# Designing a minibinder against a coral THO complex subunit

A histidine sat in the middle of the target site, with two leucines beside it and acidic residues around the rim. The target was THO complex subunit 1-like isoform X1 from Montipora capricornis, possibly just one domain of it, and the binder was a helical miniprotein of 67 residues.

Target sequence: MDLAQKTRKNEEQEMDKSSEAEALDQSFSYKSGTPSRDDVLLIAHELGTKWKMLGRVLDVSEPVLEQIEKDNDELSERCYKVLIRWQERFASEATYQRLAQALQHPPVDRAALAVKYCEKKTG

Starting binder: MSAEDREYDRVIERDPLKVFRIIREAGPAEHARGIELFRRSRAAFRRFFRRFMRRNRGTALARRLRQ

The predicted pose of the binder on its target:
Amino acid sequence: MDLAQKTRKNEEQEMDKSSEAEALDQSFSYKSGTPSRDDVLLIAHELGTKWKMLGRVLDVSEPVLEQIEKDNDELSERCYKVLIRWQERFASEATYQRLAQALQHPPVDRAALAVKYCEKKTG
Amino acid sequence: MSAEDREYDRVIERDPLKVFRIIREAGPAEHARGIELFRRSRAAFRRFFRRFMRRNRGTALARRLRQ
């Protein structure tokens, strides 16, 4: 009854393991496109002190990061502004995938937010 | 729906960052609840925020929303 189904499942698992570069994405399917306004807002309120390091990893320039720090006292404001400036600079290239990878970068250390906000939920 | 409720909905649309900062000042439990509801359902979040604002009517928190 189930031998053919087991064989097909094993082959699918082997294919998933054979693509090392794409294997970094195998257990983690990203939402398409650029982060929504809602997701940016929520990430900004949970990111905390790592806003500046996240900005660096996302290639936001140091002068921009220093301006954001100077102009905003609240961490959530700083976080929000970093993400907005990133999206403005990179437009369609400011994707959920890029953000998830940056959140998982060791000096940023916010993988939980990547799972929470950037993972595509399968129905 | 009352005019007050429409105003709260409008503020959520126009300045959600301010809305979350105000909820955060009420405490970490309210803040976490607000995040969870906003992520799951905008309608649930609107109901939550209307109730939150009614509980805080006349407080410094409520006045900050109007600034």

Every structure and every effect on binding described here was a computer prediction, not a measurement.

At the start, P16, L17 and F20 on binder helix 2 gathered around target L41, with the latter two also meeting the histidine, H45. Binder helix 3 covered target L42 with I35, F38 and R39. Salt bridges joined binder R21 to target E77 and binder R42 to target D38. In each trial, a script made two substitutions in the parent sequence, meaning the best design so far.

## Around the central histidine

Trial 1 changed L to F at position 17 and F to L at position 38. In predicted binding, the advantage went to the parent sequence. Binder L17 had nestled among target L41, H45, S76, E77 and Y80, while binder F38 had rested on target D38, L41 and L42. The variant could not be placed reliably. Both positions stayed hydrophobic, so shape may have mattered at one or both.

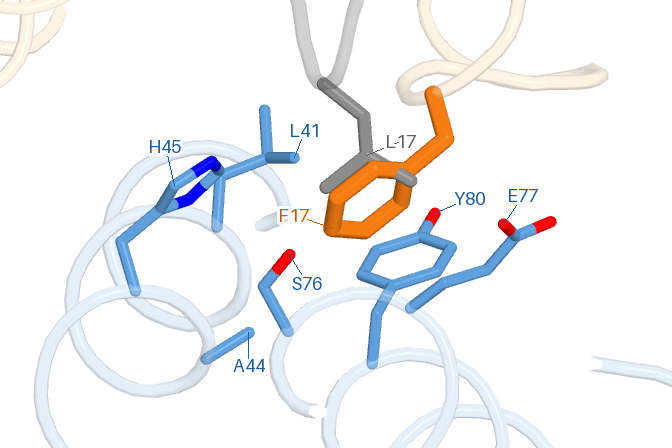
L to F at position 17, with the old side chain gray, the new one orange, and target L41, A44, H45, S76, E77 and Y80 blue. The close-ups each come from a single predicted structure, whose polar contacts are dashed; a bond that most other predictions lack is treated as absent in the text.

Trial 2 changed R to K at position 24 and R to A at position 66, leaving a much stronger predicted binder. On helix 2, R24 had only grazed target H45 and S76, whereas K24 settled against H45. Position 66, on helix 5, had no lasting contact either way. The slimmer lysine may have fitted better beside the histidine, but neither substitution was tested alone. Both were carried forward.

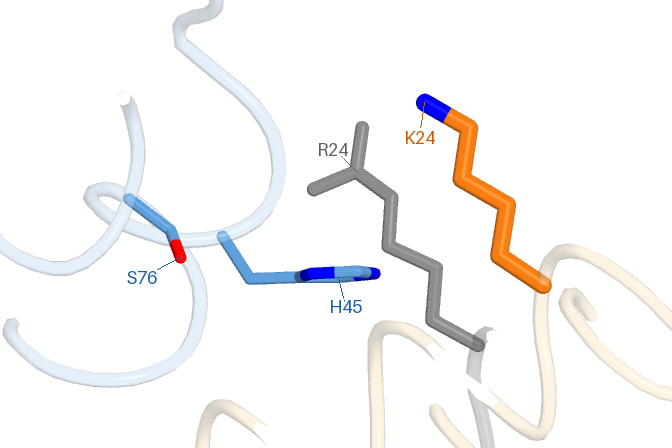
R to K at position 24, beside target H45 and S76.

## Behind the contact face

Trial 3 changed M to Q at position 1 and T to S at position 59. Predicted affinity fell steeply. Neither loop residue had held on to the target, yet the variant had no dependable binding position. The contacts did not explain this.

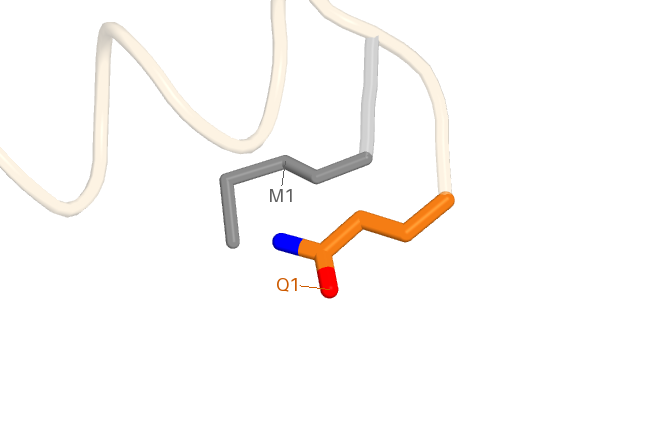
M to Q at position 1, with no target residue near enough to draw.

Trial 4 changed I to L at position 23 and A to G at position 60. The parent sequence won the computed comparison by a wide margin. Neither original residue had steadily touched the target, and the variant's placement was uncertain. Glycine's flexibility might have loosened helix 5, though the contacts offered no evidence for that.

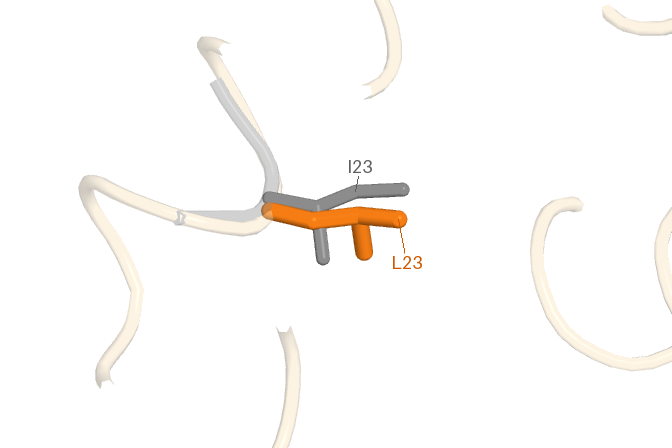
I to L at position 23, overlaid on the parent's pose, with no target residue within drawing range.

## The polar rim and its neighbours

Trial 5 changed P to E at position 16 and R to Q at position 39, giving a far weaker modelled binder. Binder E16 still leaned on target L41, which binder F20 now also reached. Binder R39 had lain against target L42, K116 and Y117 and hydrogen-bonded to the K116 backbone, but the shorter Q39 kept only L42. That lost reach was a plausible cause, as was placing an acid against a leucine.

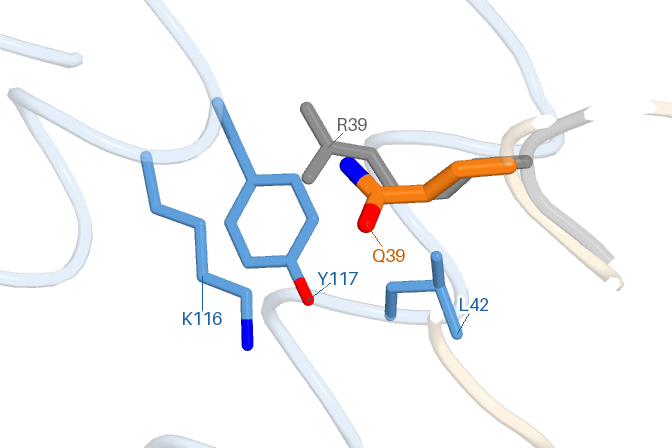
R to Q at position 39, with target L42, K116 and Y117.

Trial 6 changed R to Q at position 21 and H to F at position 31. Expected affinity dropped sharply. Binder R21 had formed salt bridges with target E74 and E77 and a hydrogen bond with S76, while binder H31 had hydrogen-bonded to target H45. The variant sat differently, with Q21 against target F28, V115 and E119, and F31 against target V115 and K116. The lost polar partnerships had probably helped fix the binder's position.

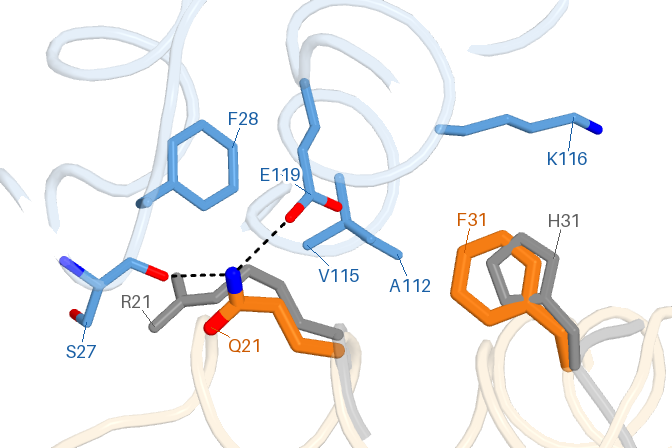
R to Q at position 21 and H to F at position 31, with the old binder overlaid on the new pose near target S27, F28, A112, V115, K116 and E119.

Trial 7 changed K to N at position 24 and F to V at position 38. Predicted binding heavily favored the parent sequence. Binder K24 had touched target H45, and F38 had spanned target D38, L41 and L42. No trustworthy arrangement emerged for the variant, perhaps because the shorter side chains could not reach those partners.

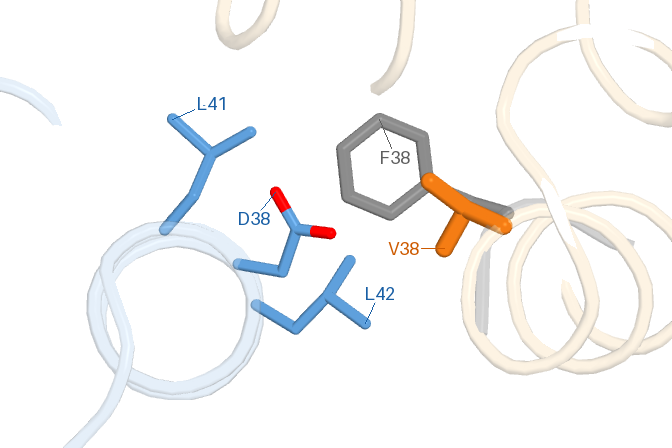
F to V at position 38, overlaid on the parent's pose beside target D38, L41 and L42.

Trial 8 changed L to F at position 17 and R to N at position 21, leaving a binder predicted to be much weaker. F17 retained the leucine's target neighbours. N21 kept a hydrogen bond to target S76 but lost the salt bridges to E74 and E77. New contacts, including a salt bridge from binder K24 to target E74, did not make up the difference. As in trial 6, the acidic patch seemed to favor arginine, although F17 had also featured in an earlier loss.

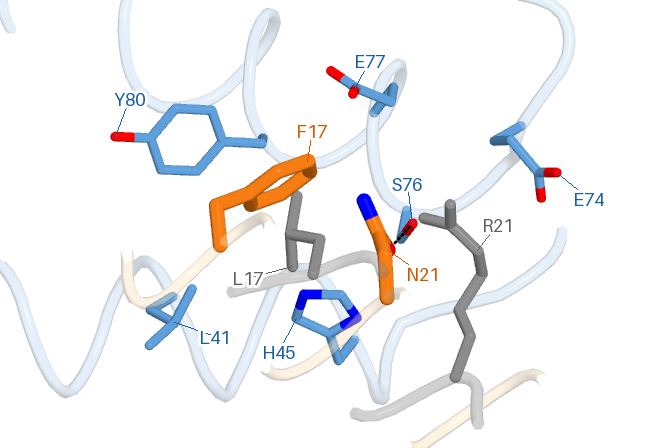
L to F at position 17 and R to N at position 21, among target L41, H45, E74, S76, E77 and Y80.

Trial 9 changed D to K at position 15 and R to T at position 40. Computed affinity moved upward. In a binder loop, D15 had held a negative charge close to target E77, whereas K15 formed no steady contact. Position 40 engaged the target in neither form, and binder F38 slipped away from target L41. Relief of charge repulsion was the likeliest explanation, though T40 could have contributed. Both substitutions joined the parent sequence.

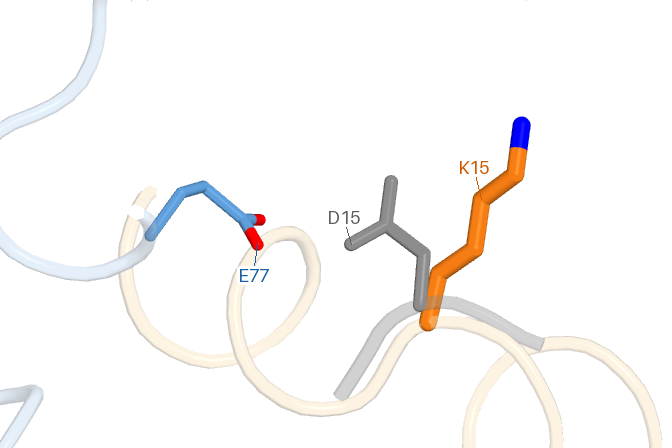
D to K at position 15, near target E77.

## The binder's outlying positions

Trial 10 changed E to F at position 7 and I to L at position 23. Predicted binding was roughly a tie, and the parent sequence was retained. These positions, on helices 1 and 2, had no persistent target contact before or after. Tolerance of L23 here cast suspicion on the glycine in trial 4, although the surrounding sequence differed.

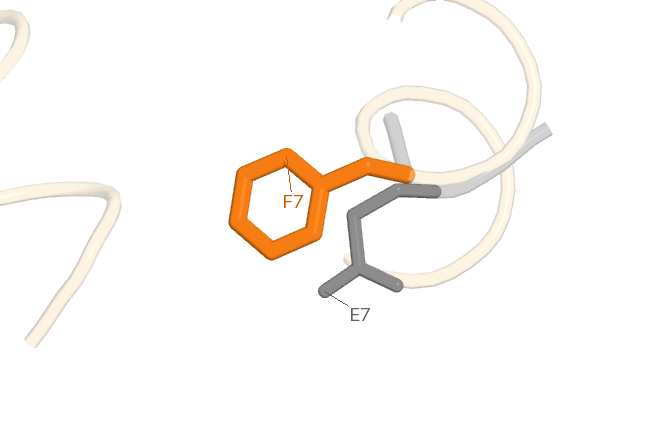
E to F at position 7, with no target residue close enough to show.

## The leucine patch and its borders

Trial 11 changed I to L at position 35 and R to M at position 39, producing a far weaker predicted binder. Binder I35 had rested on target L42 and E46, and R39 had bonded to the backbone of target K116 despite their like charges. The binder shifted, putting L35 against target A112, V115 and K116, and M39 against target R110, A112 and L113. Like glutamine in trial 5, methionine lacked arginine's long, charged, hydrogen-bonding reach, which may have contributed.

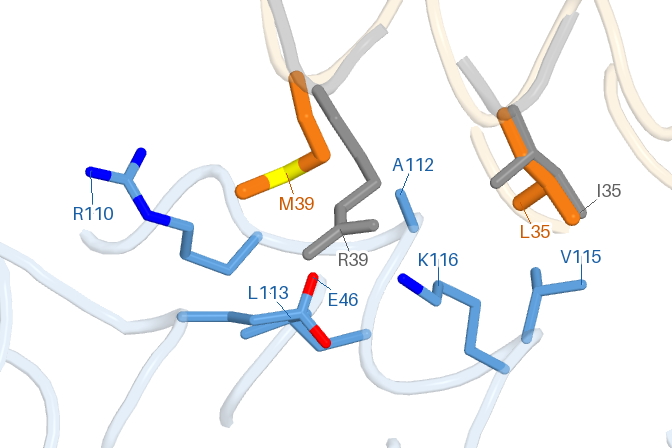
R to M at position 39 and I to L at position 35, with the old binder overlaid on the new pose and target E46, R110, A112, L113, V115 and K116 drawn.

Trial 12 changed F to I at position 20 and F to R at position 38. Modelled affinity declined greatly. Binder position 20 kept target H45 but traded L42 for L41. Binder R38 still touched target L42 and gained a salt bridge to D38. However, binder K24 and H31 lost their packing against target H45, as did I35 against target L42. The new bridge apparently could not offset a looser central fit.

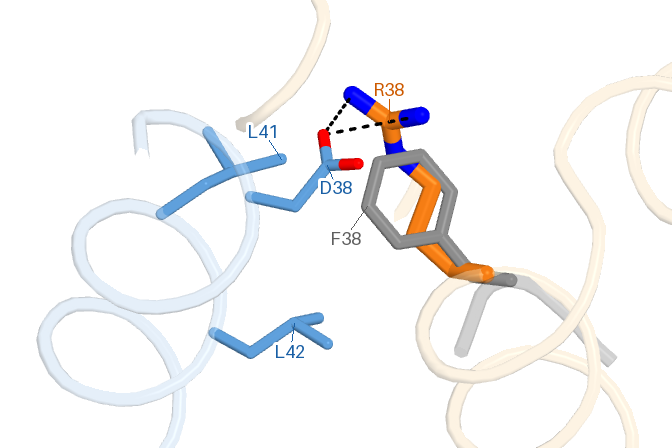
F to R at position 38, facing target D38, L41 and L42.

Trial 13 changed P to D at position 16 and R to E at position 42. The parent sequence held a large advantage in predicted binding. Binder P16 had covered target L41, and R42, on helix 4, had paired with target D38. The variant found no convincing placement. In the old arrangement, one new acid would have faced a leucine and the other an aspartate, both probably unfavorable.

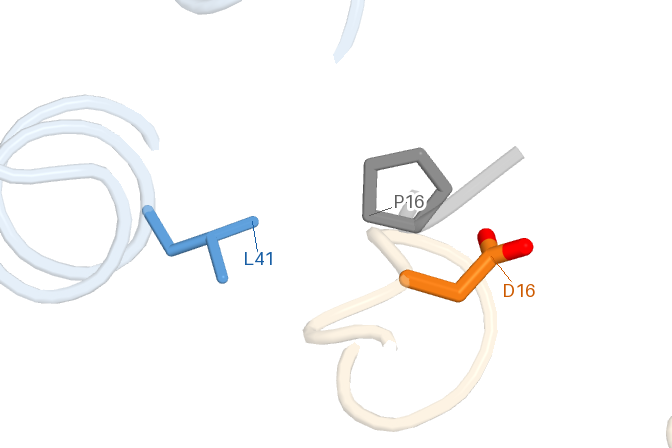
P to D at position 16, next to target L41.

Trial 14 changed F to T at position 20 and F to K at position 38, leaving a design expected to bind far more weakly. Both phenylalanines had pressed on target L42, with F20 also meeting target H45 and F38 meeting target D38. The variant's position was unresolved. As in trial 12, the broad nonpolar rings seemed hard to replace over this leucine.

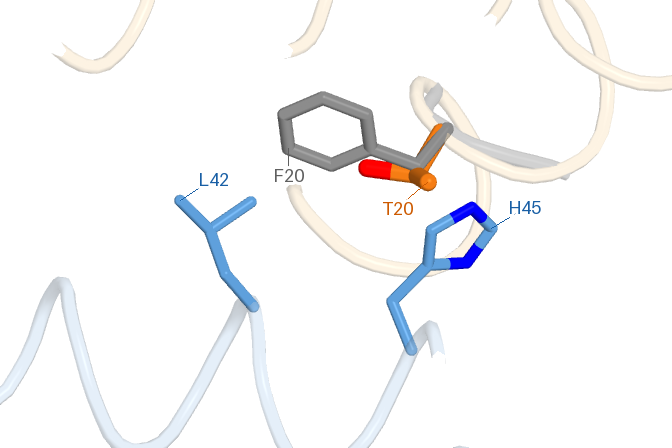
F to T at position 20, overlaid on the parent's pose by target L42 and H45.

Trial 15 changed L to E at position 17 and R to F at position 42. Predicted affinity plunged, and no reliable complex emerged. Where binder L17 had fitted between target L41 and Y80, glutamate would have brought a negative charge close to target E77. Binder F42 could not have preserved the salt bridge to target D38. Either might have accounted for the loss.

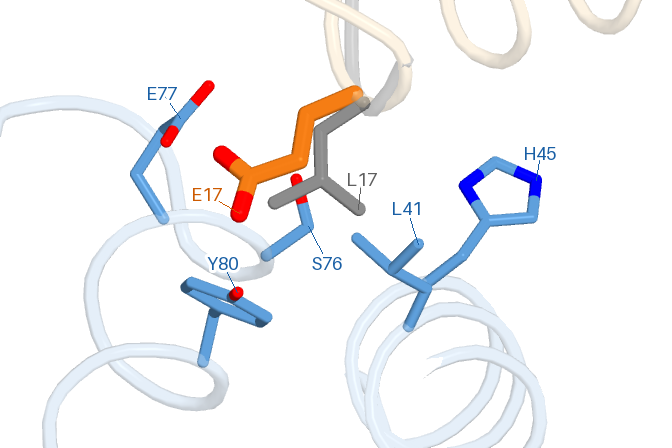
L to E at position 17, overlaid on the parent's pose among target L41, H45, S76, E77 and Y80.

## The rings facing the histidine

Trial 16 changed K to W at position 18 and F to Y at position 20. Computed binding put the parent sequence far ahead. Binder K18 had merely brushed target E77, while F20 had lain against target L42 and H45. The variant could not be positioned with certainty. Tyrosine's hydroxyl may have been awkward to bury, or tryptophan may have added unwelcome bulk while removing a helpful charge.

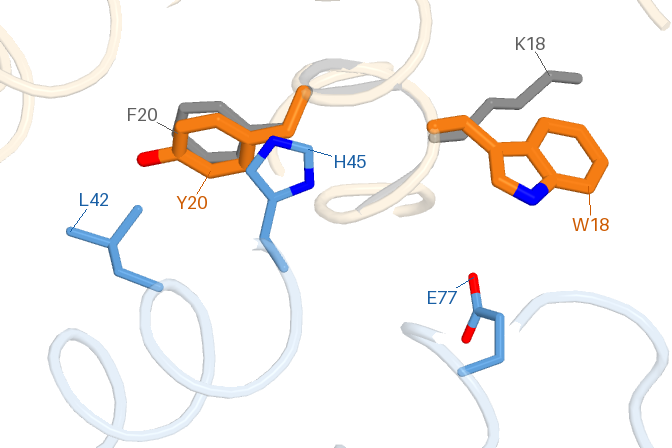
F to Y at position 20 and K to W at position 18, overlaid on the parent's pose near target L42, H45 and E77.

Trial 17 changed H to Y at position 31 and F to H at position 38, yielding a much weaker predicted binder. Binder H31 had both touched and hydrogen-bonded to target H45, and F38 had covered target D38 and L42. The variant lacked a well-defined placement. Keeping rings was apparently insufficient: tyrosine may have been too long for the hydrogen bond, or histidine too polar for the leucine.

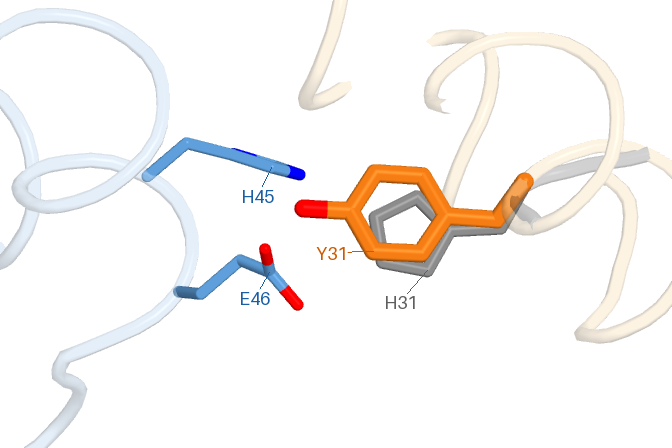
H to Y at position 31, overlaid on the parent's pose beside target H45 and E46.

## The whole interface

The best design came from trial 9. It carried D to K at position 15, R to K at position 24, R to T at position 40 and R to A at position 66. It was predicted to bind far better than the start, and its interface was modelled with confidence.

Final binder: MSAEDREYDRVIERKPLKVFRIIKEAGPAEHARGIELFRTSRAAFRRFFRRFMRRNRGTALARRLAQ

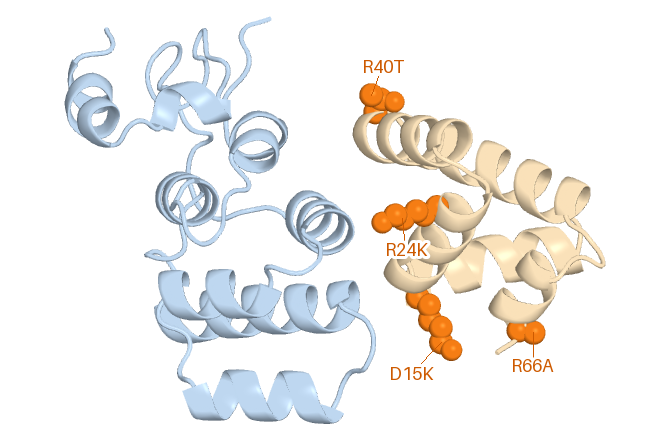
The final complex, with the target pale blue, the binder pale orange and side chains that differ from the start as orange spheres.

Because substitutions came in pairs, each position's preference remained an inference. The predictions favored a closely fitted nonpolar centre, with binder P16 and L17 on target L41, and binder F20, I35 and F38 on target L42. Around target H45, they favored that same leucine at position 17 and phenylalanine at 20, joined by lysine at 24 and a hydrogen-bonding histidine at 31.

At the rim, they favored arginines: binder R21 for target E74, S76 and E77, binder R42 for target D38, and binder R39 for the backbone of target K116. They disfavored acids near the target's acidic residues, charged or polar replacements in the nonpolar centre, and reshaping of the central side chains. Even substitutions away from the contact face could not be assumed harmless to predicted binding.